# Side-chain edits in a minibinder against a Nonlabens protein

The binder covered a target surface made of a short helix, the loops flanking it and several neighbouring strands. The target was 3-methyl-2-oxobutanoate hydroxymethyltransferase from Nonlabens, possibly a single domain of it, and the binder was a 63-residue helical miniprotein. All structures and outcomes below were computed, and none was measured experimentally.

Target sequence: MSEKQKPAEAVRDFFDFFHKKDTVSMKLMMVDHIILNSLIISETKGRKIIHTPVDSFLKSIAQIPDSVSFEERLIQIKTTNSKDIATVNASYEFYMNEGFTHNGTNVFTLLYIDDKWKIASITDTRQYP

Starting binder sequence: MSEEEKSAFKIAIAFVQFVFGGPPNSSLLSGFSPEDKKQLVKLMKSARPDFSDDDFEEFIDEI

Co-folded model of the target and the binder:
């Protein structure tokens, strides 16, 4: 291990695994008891907070059929890094079969352990038209 | 596209919309047969066993 990975690079790696549905690699980037929360916003359903158990999150991704392509396209990334803790705020647009579905912001909290950044929480917003 | 392929594609799209928590896109998902709805529910239960039957029915009733 010659150079310390940047927190934003870890987040980009996470999304690369996500796009490949490589849930084994995604899980290896997470701490035990990672916290996953989302705010879902739509005109038809209003605002909902959803907590997702990590195993359900990973299983859902692994079960996405190959007939459906998807991309979380990161637009603007801002990082705050204080030695062994970081936040990465990443605004995004989501595409399914090349059609826009929703946008929002991810906030990752990361902890530096064993010479790598591990994801401790992901809180996101999802704005549906 | 065959009717079987159309059904499989609709089920896949609806499932991914469920995975990401959004409302169903009704223009793409119209015409769901009861059989297609059963298959979708099976996928949704497999992905989110923590959800109740009411949660699955809420999504299904919108398509």
């Amino acid at each position: 291990m010659s150079e310390k990975q940047k927190p934003a690079e870890a987040v980009r790696d996470f999304f690369d695994f996500f796009h490949k549905k490589d849930t084994v690699s995604m899980k290896l980037m997470m701490v035990d008891h990672i916290i996953l929360n989302s705010l879902i916003i739509s005109e038809t359903k209003g605002r909902k907070i959803i907590h997702t158990p990590v195993d359900s999150f990973l299983k859902s991704i692994a079960q996405i059929p190959d007939s459906v392509s998807f991309e979380e396209r990161l637009i603007q990334i801002k990082t705050t890094n204080s030695k062994d803790i970081a936040t990465v705020n990443a605004s995004y647009e989501f595409y399914m079969n090349e059609g826009f579905t929703h946008n929002g912001t991810n906030v990752f909290t990361l902890l530096y352990i064993d010479d790598k950044w591990k994801i401790a929480s992901i809180t996101d917003t999802r704005q549906y038209p | 596209m065959s009717e079987e392929e159309k059904s499989a594609f609709k089920i896949a799209i609806a499932f991914v919309q469920f995975v990401f928590g959004g409302p169903p896109n009704s223009s793409l998902l119209s015409g769901f047969s009861p059989e297609d709805k059963k298959q979708l529910v099976k996928l949704m239960k497999s992905a989110r066993p923590d959800f109740s039957d009411d949660d699955f029915e809420e999504f299904i009733d919108e398509i």

Initially, the binder's first helix lay against target Ser60, Gln63, Ile64, Pro65, Val68 and Met96, with binder Phe20 reaching target Phe18 and Phe94. Its second helix and the following loop met the target helix around Ser56 and Lys59, and its third helix paired with target Lys45. Each mutant was a set of binder edits made on, and compared with, the current lead, which at first was the starting design.

## Mutant 1

Ala12 to Met, Val16 to Tyr, Ser46 to Thr and Arg48 to Gln were predicted to weaken binding sharply. Binder Ala12 had rested on target Pro65, and Val16 on target Ile64, Val68 and Met96, while Ser46 and Arg48 had made hydrogen bonds. The mutant could not be placed reliably, so crowding by the larger side chains is only a possibility.

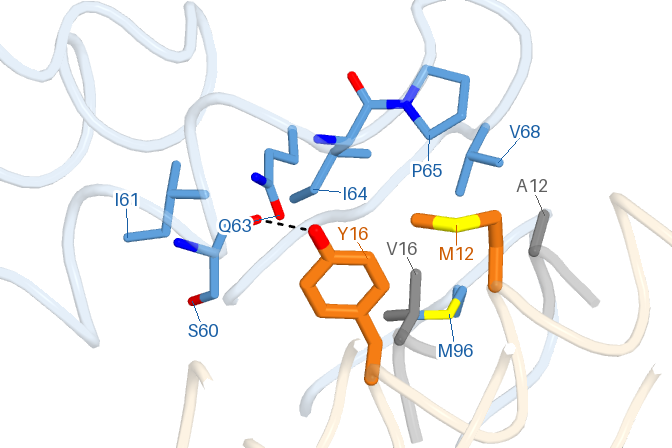
Val16 to Tyr and Ala12 to Met near target Ile64, Pro65, Val68 and Met96, with old side chains gray, new ones orange and target residues blue. Throughout, dashed lines are the polar contacts of just the one model drawn; the description keeps to bonds found in a majority of the models.

## Mutant 2

For Val16 to Trp with Ala47 to Ser, the predicted effect was negative. Binder Ala47 had touched target Ser60, but the new contacts were unknown because the binding geometry was uncertain. As in mutant 1, a large ring may have overfilled the space that valine occupied.

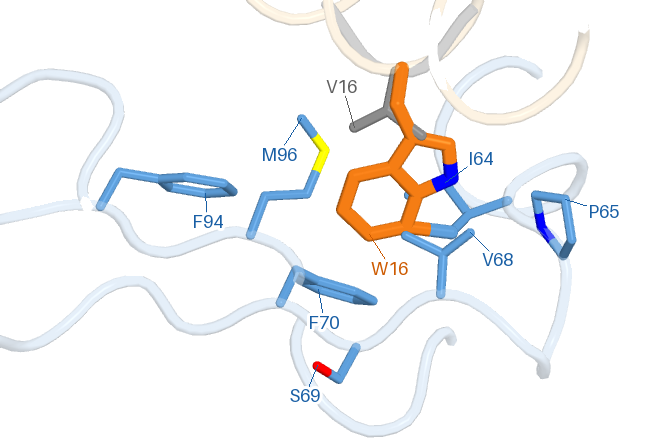
Val16 to Trp beside target Ile64, Val68, Phe94 and Met96.

## Mutant 3

Phe9 to Tyr, Phe20 to Tyr, Pro49 to Ala and Asp50 to Asn were predicted to be strongly deleterious. No dependable complex emerged. Binder Phe9, Pro49 and Asp50 had been peripheral, whereas Phe20 had sat among target Phe18, Ile61, Ile64 and Phe94, a nonpolar pocket where an added hydroxyl could be costly to bury.

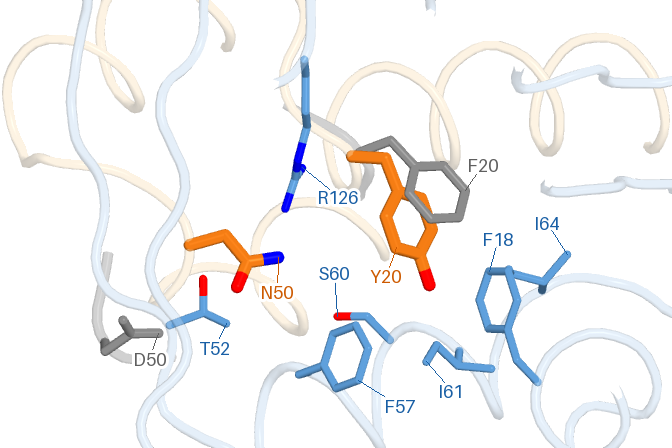
Phe20 to Tyr and Asp50 to Asn, with target Phe18, Thr52, Ile61 and Ile64.

## Mutant 4

Phe15 to Tyr and Leu43 to Asn were predicted to strengthen binding, and this mutant became the current lead. Binder Phe15 had leaned on target Gln63. Tyrosine also reached target Ile64 and Pro65 and hydrogen-bonded to the backbone of target Ser60. Position 43 only grazed target Gln63 before and after, making the tyrosine the likelier contributor.

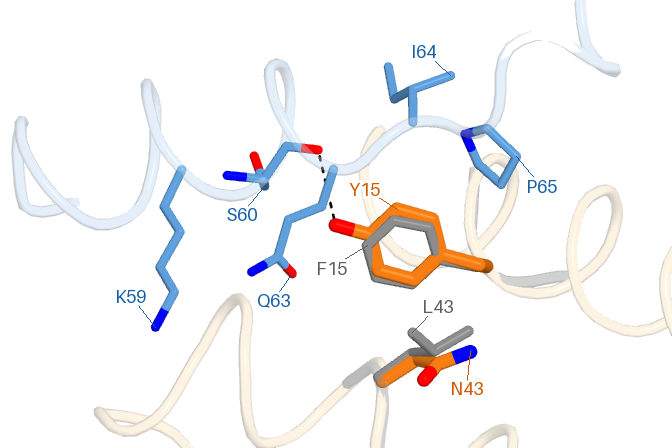
Phe15 to Tyr and Leu43 to Asn near target Ser60, Gln63, Ile64 and Pro65.

## Mutant 5

The predicted effect of Gly21 to Tyr and Gly22 to Ile was positive, and both were carried forward. The glycines had offered little beyond a backbone hydrogen bond to target Tyr128. Binder Tyr21 now supplied such a bond and covered target Ile40, Ile50 and Arg126, while Ile22 met target Phe94, Thr101, His102 and Tyr128. The gain probably came from burying strand surface that glycine had left uncovered.

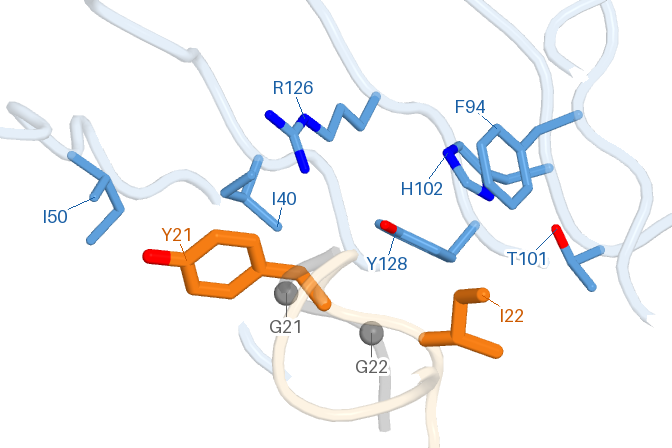
Gly21 to Tyr and Gly22 to Ile against target Ile40, Ile50, Phe94, Thr101 and Tyr128.

## Mutant 6

Tyr15 to Asp with Ser46 to Phe was predicted to weaken binding greatly. The model gave no trustworthy arrangement of the chains. Aspartate lacks the ring and reach of binder Tyr15, and phenylalanine lacks the hydroxyl of binder Ser46, which had hydrogen-bonded to target Gln63. Either loss could have mattered.

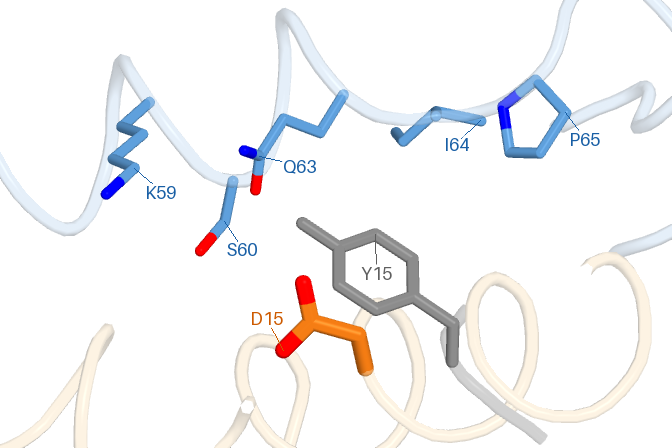
Tyr15 to Asp beside target Ser60, Gln63, Ile64 and Pro65.

## Mutant 7

Asn43 to Lys and Ile60 to Val were predicted to be beneficial and entered the current lead. Binder Lys43 merely brushed target Gln63 and Pro65, and binder position 60 stayed clear of the target in both forms. Some neighbouring contacts were even lost, so the contacts did not explain the improvement.

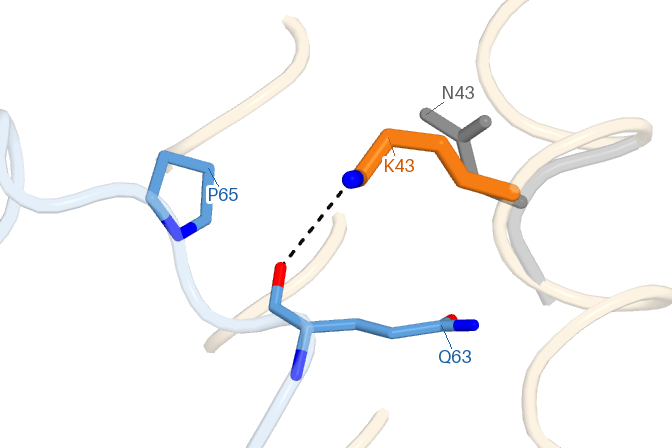
Asn43 to Lys near target Gln63 and Pro65.

## Mutant 8

A large negative effect was predicted for Phe9 to Tyr, Tyr15 to Ser, Gln17 to Asn and Glu62 to Lys. Binder Ser15 lost the tyrosine's hold on the target helix, and Lys62 replaced a salt bridge to target Lys45 with a like charge. Binder Asn17 stayed on target Met96, Tyr9 gained a hydrogen bond to target Asn97, and Glu58 paired with target Lys45, apparently without compensating.

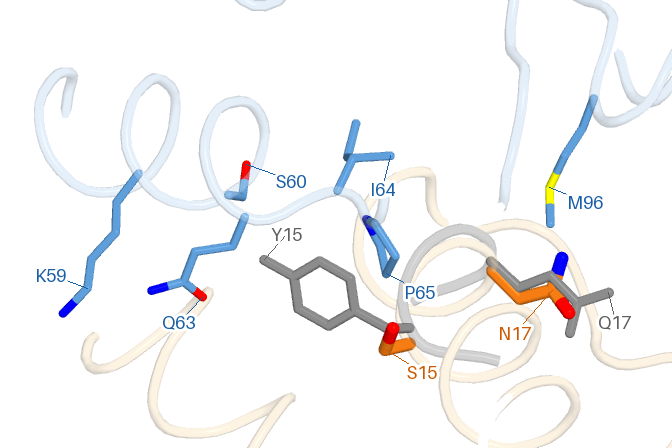
Tyr15 to Ser and Gln17 to Asn, with target Ser60, Gln63, Ile64 and Met96.

## Mutant 9

Tyr15 to Phe and Val16 to Ala were predicted to be deleterious. Binder Phe15 remained against target Gln63 and Ile64 but could not hydrogen-bond to target Ser60, while Ala16 kept target Val68 and Met96 and lost target Ile64. The result agreed with mutant 4 in suggesting a role for the hydroxyl, although the smaller residue 16 may have shared the cost.

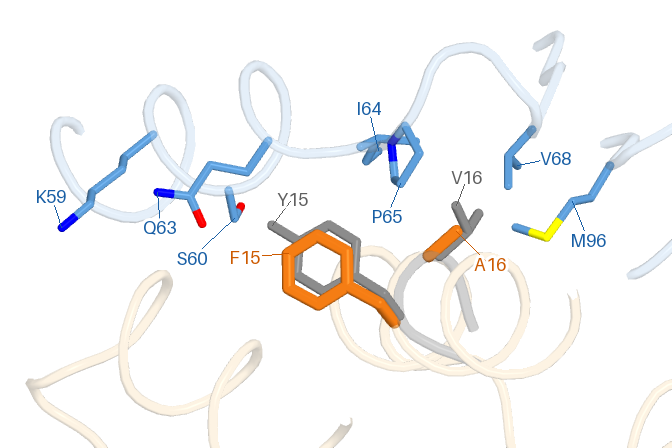
Tyr15 to Phe and Val16 to Ala near target Ser60, Ile64, Val68 and Met96.

## Mutant 10

With Ile22 to Lys and Ser46 to Gln, binding was predicted to weaken substantially. Binder Lys22 touched target Thr101 and Tyr128 but gave up target Phe94 and His102, perhaps because a flexible, charged chain covers that patch poorly. Binder Gln46 preserved the backbone hydrogen bond to target Lys59 but lost the bond to target Gln63.

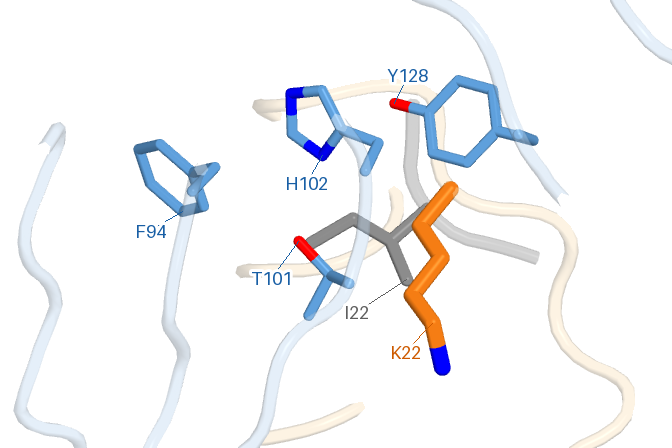
Ile22 to Lys among target Phe94, Thr101, His102 and Tyr128.

## Mutant 11

Ile13 to Asp, Val19 to Asn, Ile22 to Gln and Ser46 to Tyr had a strongly negative predicted effect. The binder's placement was unresolved. The edits made nonpolar positions polar near target Met96, Ser60 and Phe94 and put a bulky ring beside target Lys59, but their effects could not be separated.

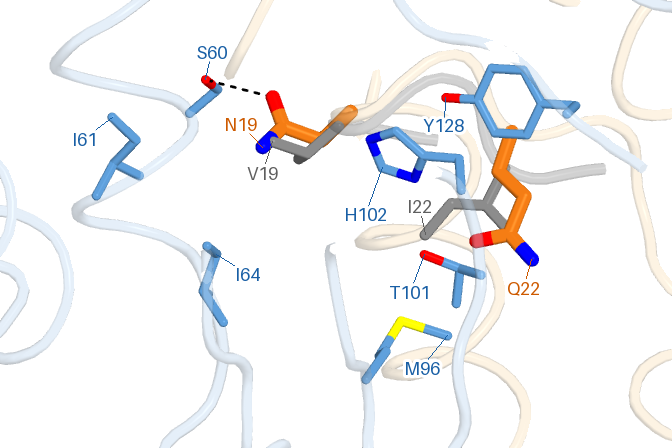
Ile22 to Gln and Val19 to Asn, with target Ser60, Thr101, His102 and Tyr128.

## Mutant 12

Val19 to His with Glu62 to Asp was predicted to be highly deleterious. Binder His19 still touched target Ser60 and added a hydrogen bond to it, and Asp62 kept the salt bridge to target Lys45. However, binder Phe20 left target Phe70, and binder Ser46 lost its bond to target Gln63. The larger histidine may have displaced these neighbours.

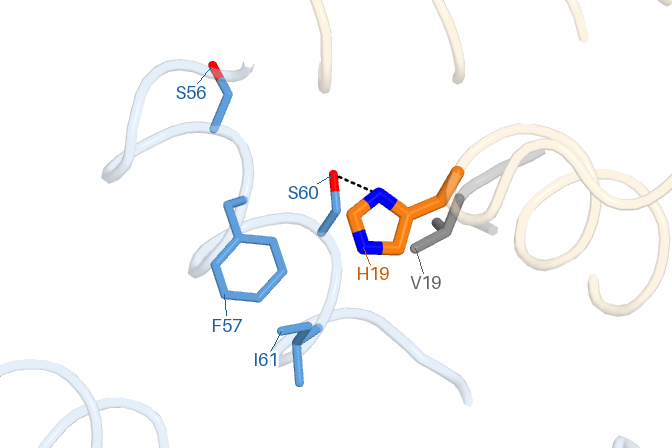
Val19 to His beside target Ser56, Phe57, Ser60 and Ile61.

## Mutant 13

Tyr15 to Trp and Arg48 to Pro were predicted to weaken binding markedly. Binder Trp15 touched target Gln63 and Pro65 without the hydrogen bond to target Ser60, and position 48 moved from target Ser56 to Lys59. Binder Phe20 also withdrew from target Phe18, Phe70 and Phe94, suggesting that the whole interface had shifted.

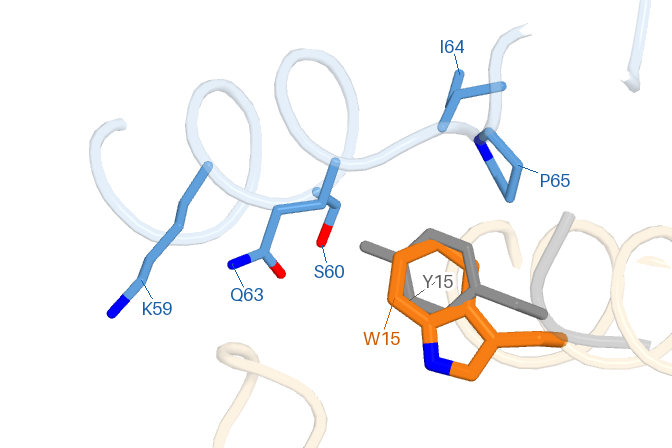
Tyr15 to Trp near target Ser60, Gln63, Ile64 and Pro65.

## Mutant 14

The predicted effect of Gln17 to Asp and Arg48 to Ser was strongly negative. Binder Gln17 had lain on target Met96 and Arg48 on target Ser56. Their shorter replacements only skimmed target Met96 and Ser60, respectively. Lost reach was a plausible cause, as was the shift toward negative charge.

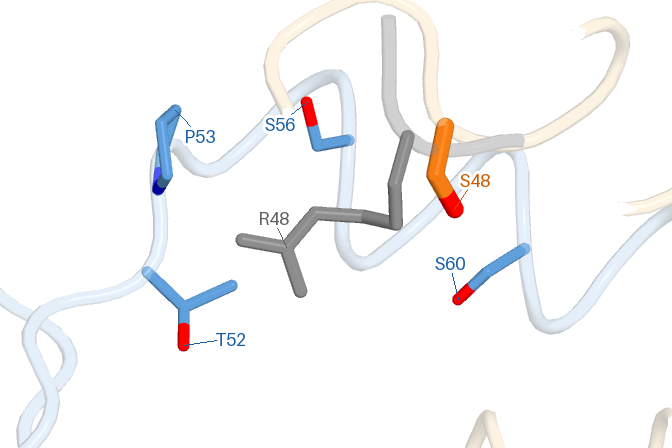
Arg48 to Ser near target Thr52, Pro53, Ser56 and Ser60.

## Mutant 15

Phe9 to Gln, Lys10 to Leu, Ala12 to Asp and Gln17 to Met were predicted to strengthen binding, and all were kept in the current lead. Binder Asp12 stayed against target Pro65 and added a hydrogen bond to target Ser67, which residue 9 no longer touched. Binder Met17 gave target Met96 a nonpolar partner, while position 10 remained off the interface. Asp12 and Met17 were plausible contributors, though neither was tested alone.

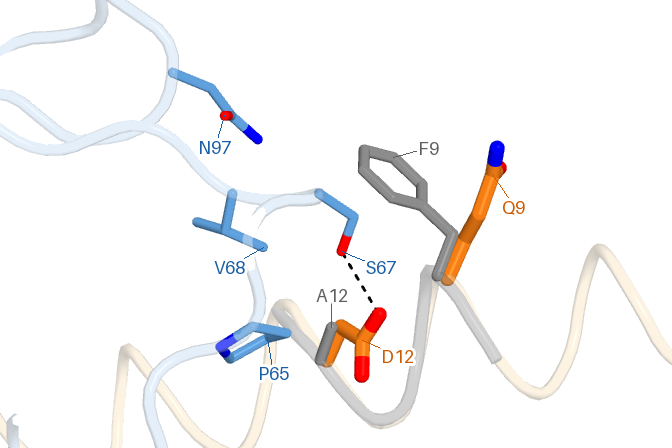
Ala12 to Asp and Phe9 to Gln beside target Pro65, Ser67, Val68 and Asn97.

## Mutant 16

For Tyr15 to Leu with Phe20 to Leu, a large loss of binding was predicted. Binder Leu15 made no lasting contact where tyrosine had gripped the target helix. Binder Leu20 retained target Ile64 and Phe94 but not Phe18 or Phe70, and binder Tyr21 lost much of its packing. Leucine seemed unable to match the reach of the rings.

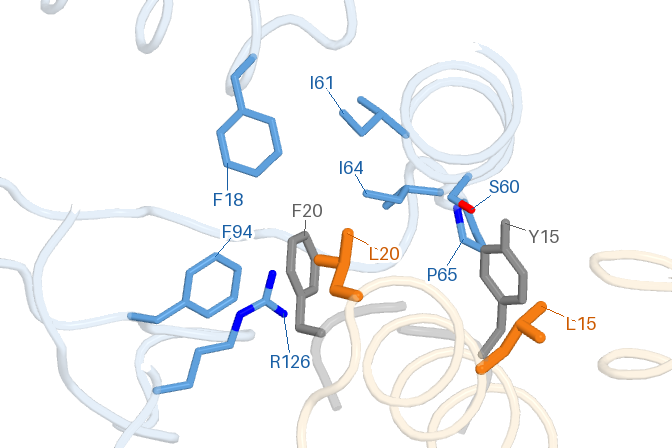
Phe20 to Leu and Tyr15 to Leu, with target Phe18, Ser60, Ile64 and Phe94.

## Mutant 17

Ile22 to Val and Arg48 to Tyr were predicted to be strongly deleterious. Binder Val22 kept target Thr101 but lost target Tyr128. Binder Tyr48 remained on target Ser56 and hydrogen-bonded to target Ser60, yet binder Asp50 lost its contacts with target Pro53 and Ser56. The new bond may have come at the expense of the loop's fit.

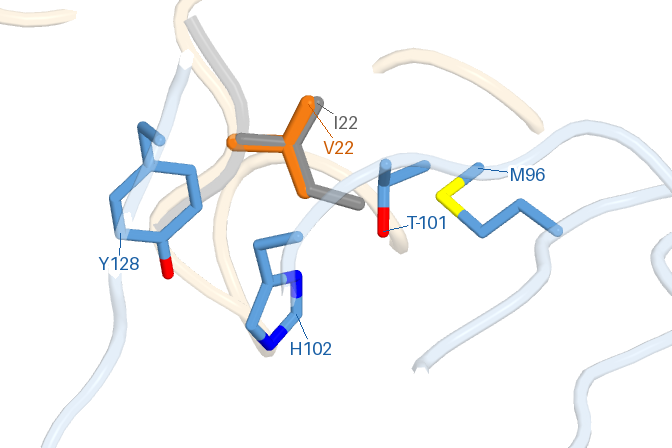
Ile22 to Val near target Met96, Thr101, His102 and Tyr128.

## Mutant 18

Phe20 to Leu, Tyr21 to Glu, Ser46 to Glu and Ala47 to Arg were predicted to weaken binding severely. Side-chain packing shrank to target Ile64 for binder Leu20 and to target Ile50 for binder Glu21. Binder Glu46 lost the serine's hydrogen bonds, and Arg47 no longer sat on target Ser60. Even the unedited binder Tyr15 lost its grip, consistent with a broadly loosened interface.

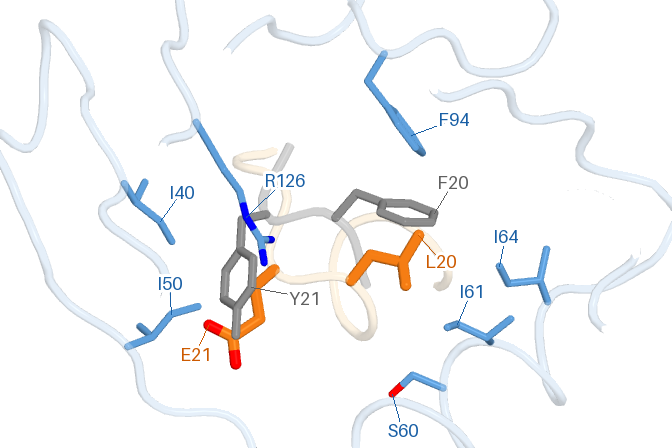
Phe20 to Leu and Tyr21 to Glu, with target Ile40, Ile50, Ile64, Phe94 and Arg126.

## What the target favors

The best design overall was mutant 15, which included the edits retained from mutants 4, 5 and 7. It was predicted to bind far better than the starting design, with a confidently modelled interface.

Final binder sequence: MSEEEKSAQLIDIAYVMFVFYIPPNSSLLSGFSPEDKKQLVKKMKSARPDFSDDDFEEFVDEI

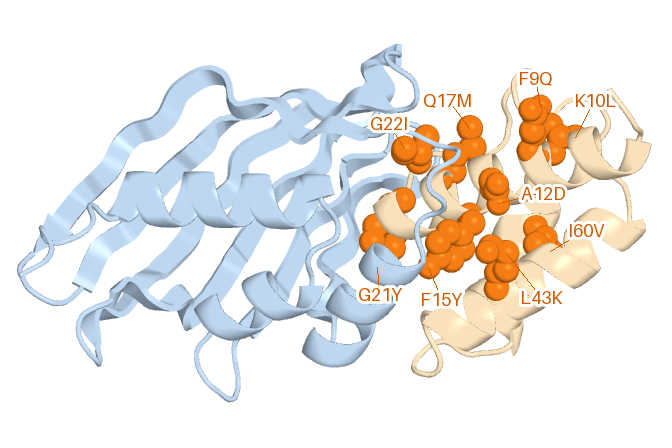
The final complex, with the target pale blue, the binder pale orange and side chains that differ from the start shown as orange spheres.

Because edits always came in groups, preferences at single positions are inferences. The predictions favored an aromatic core on the binder: Tyr15 bonded to the backbone of target Ser60, Phe20 among target Phe18, Ile64, Phe70 and Phe94, and Tyr21 across target Ile40, Ile50, Arg126 and Tyr128. Around it, they favored nonpolar binder side chains of fitting size, with Val16 and Met17 on target Met96, Val19 and Ala47 on target Ser60, and Ile22 on target Thr101 and Tyr128.

At the rim, the favored binder residues were polar: Asp12 for target Ser67, a small Ser46 for target Lys59 and Gln63, Arg48 along target Ser56, and glutamates at 58 and 62 facing target Lys45. The predictions argued against replacing the core rings, enlarging binder positions 16, 19 or 46, shortening 17 or 22, exchanging Arg48, or placing positive charge beside target Lys45. They also gave no support to gaining a hydrogen bond at the cost of the surrounding fit.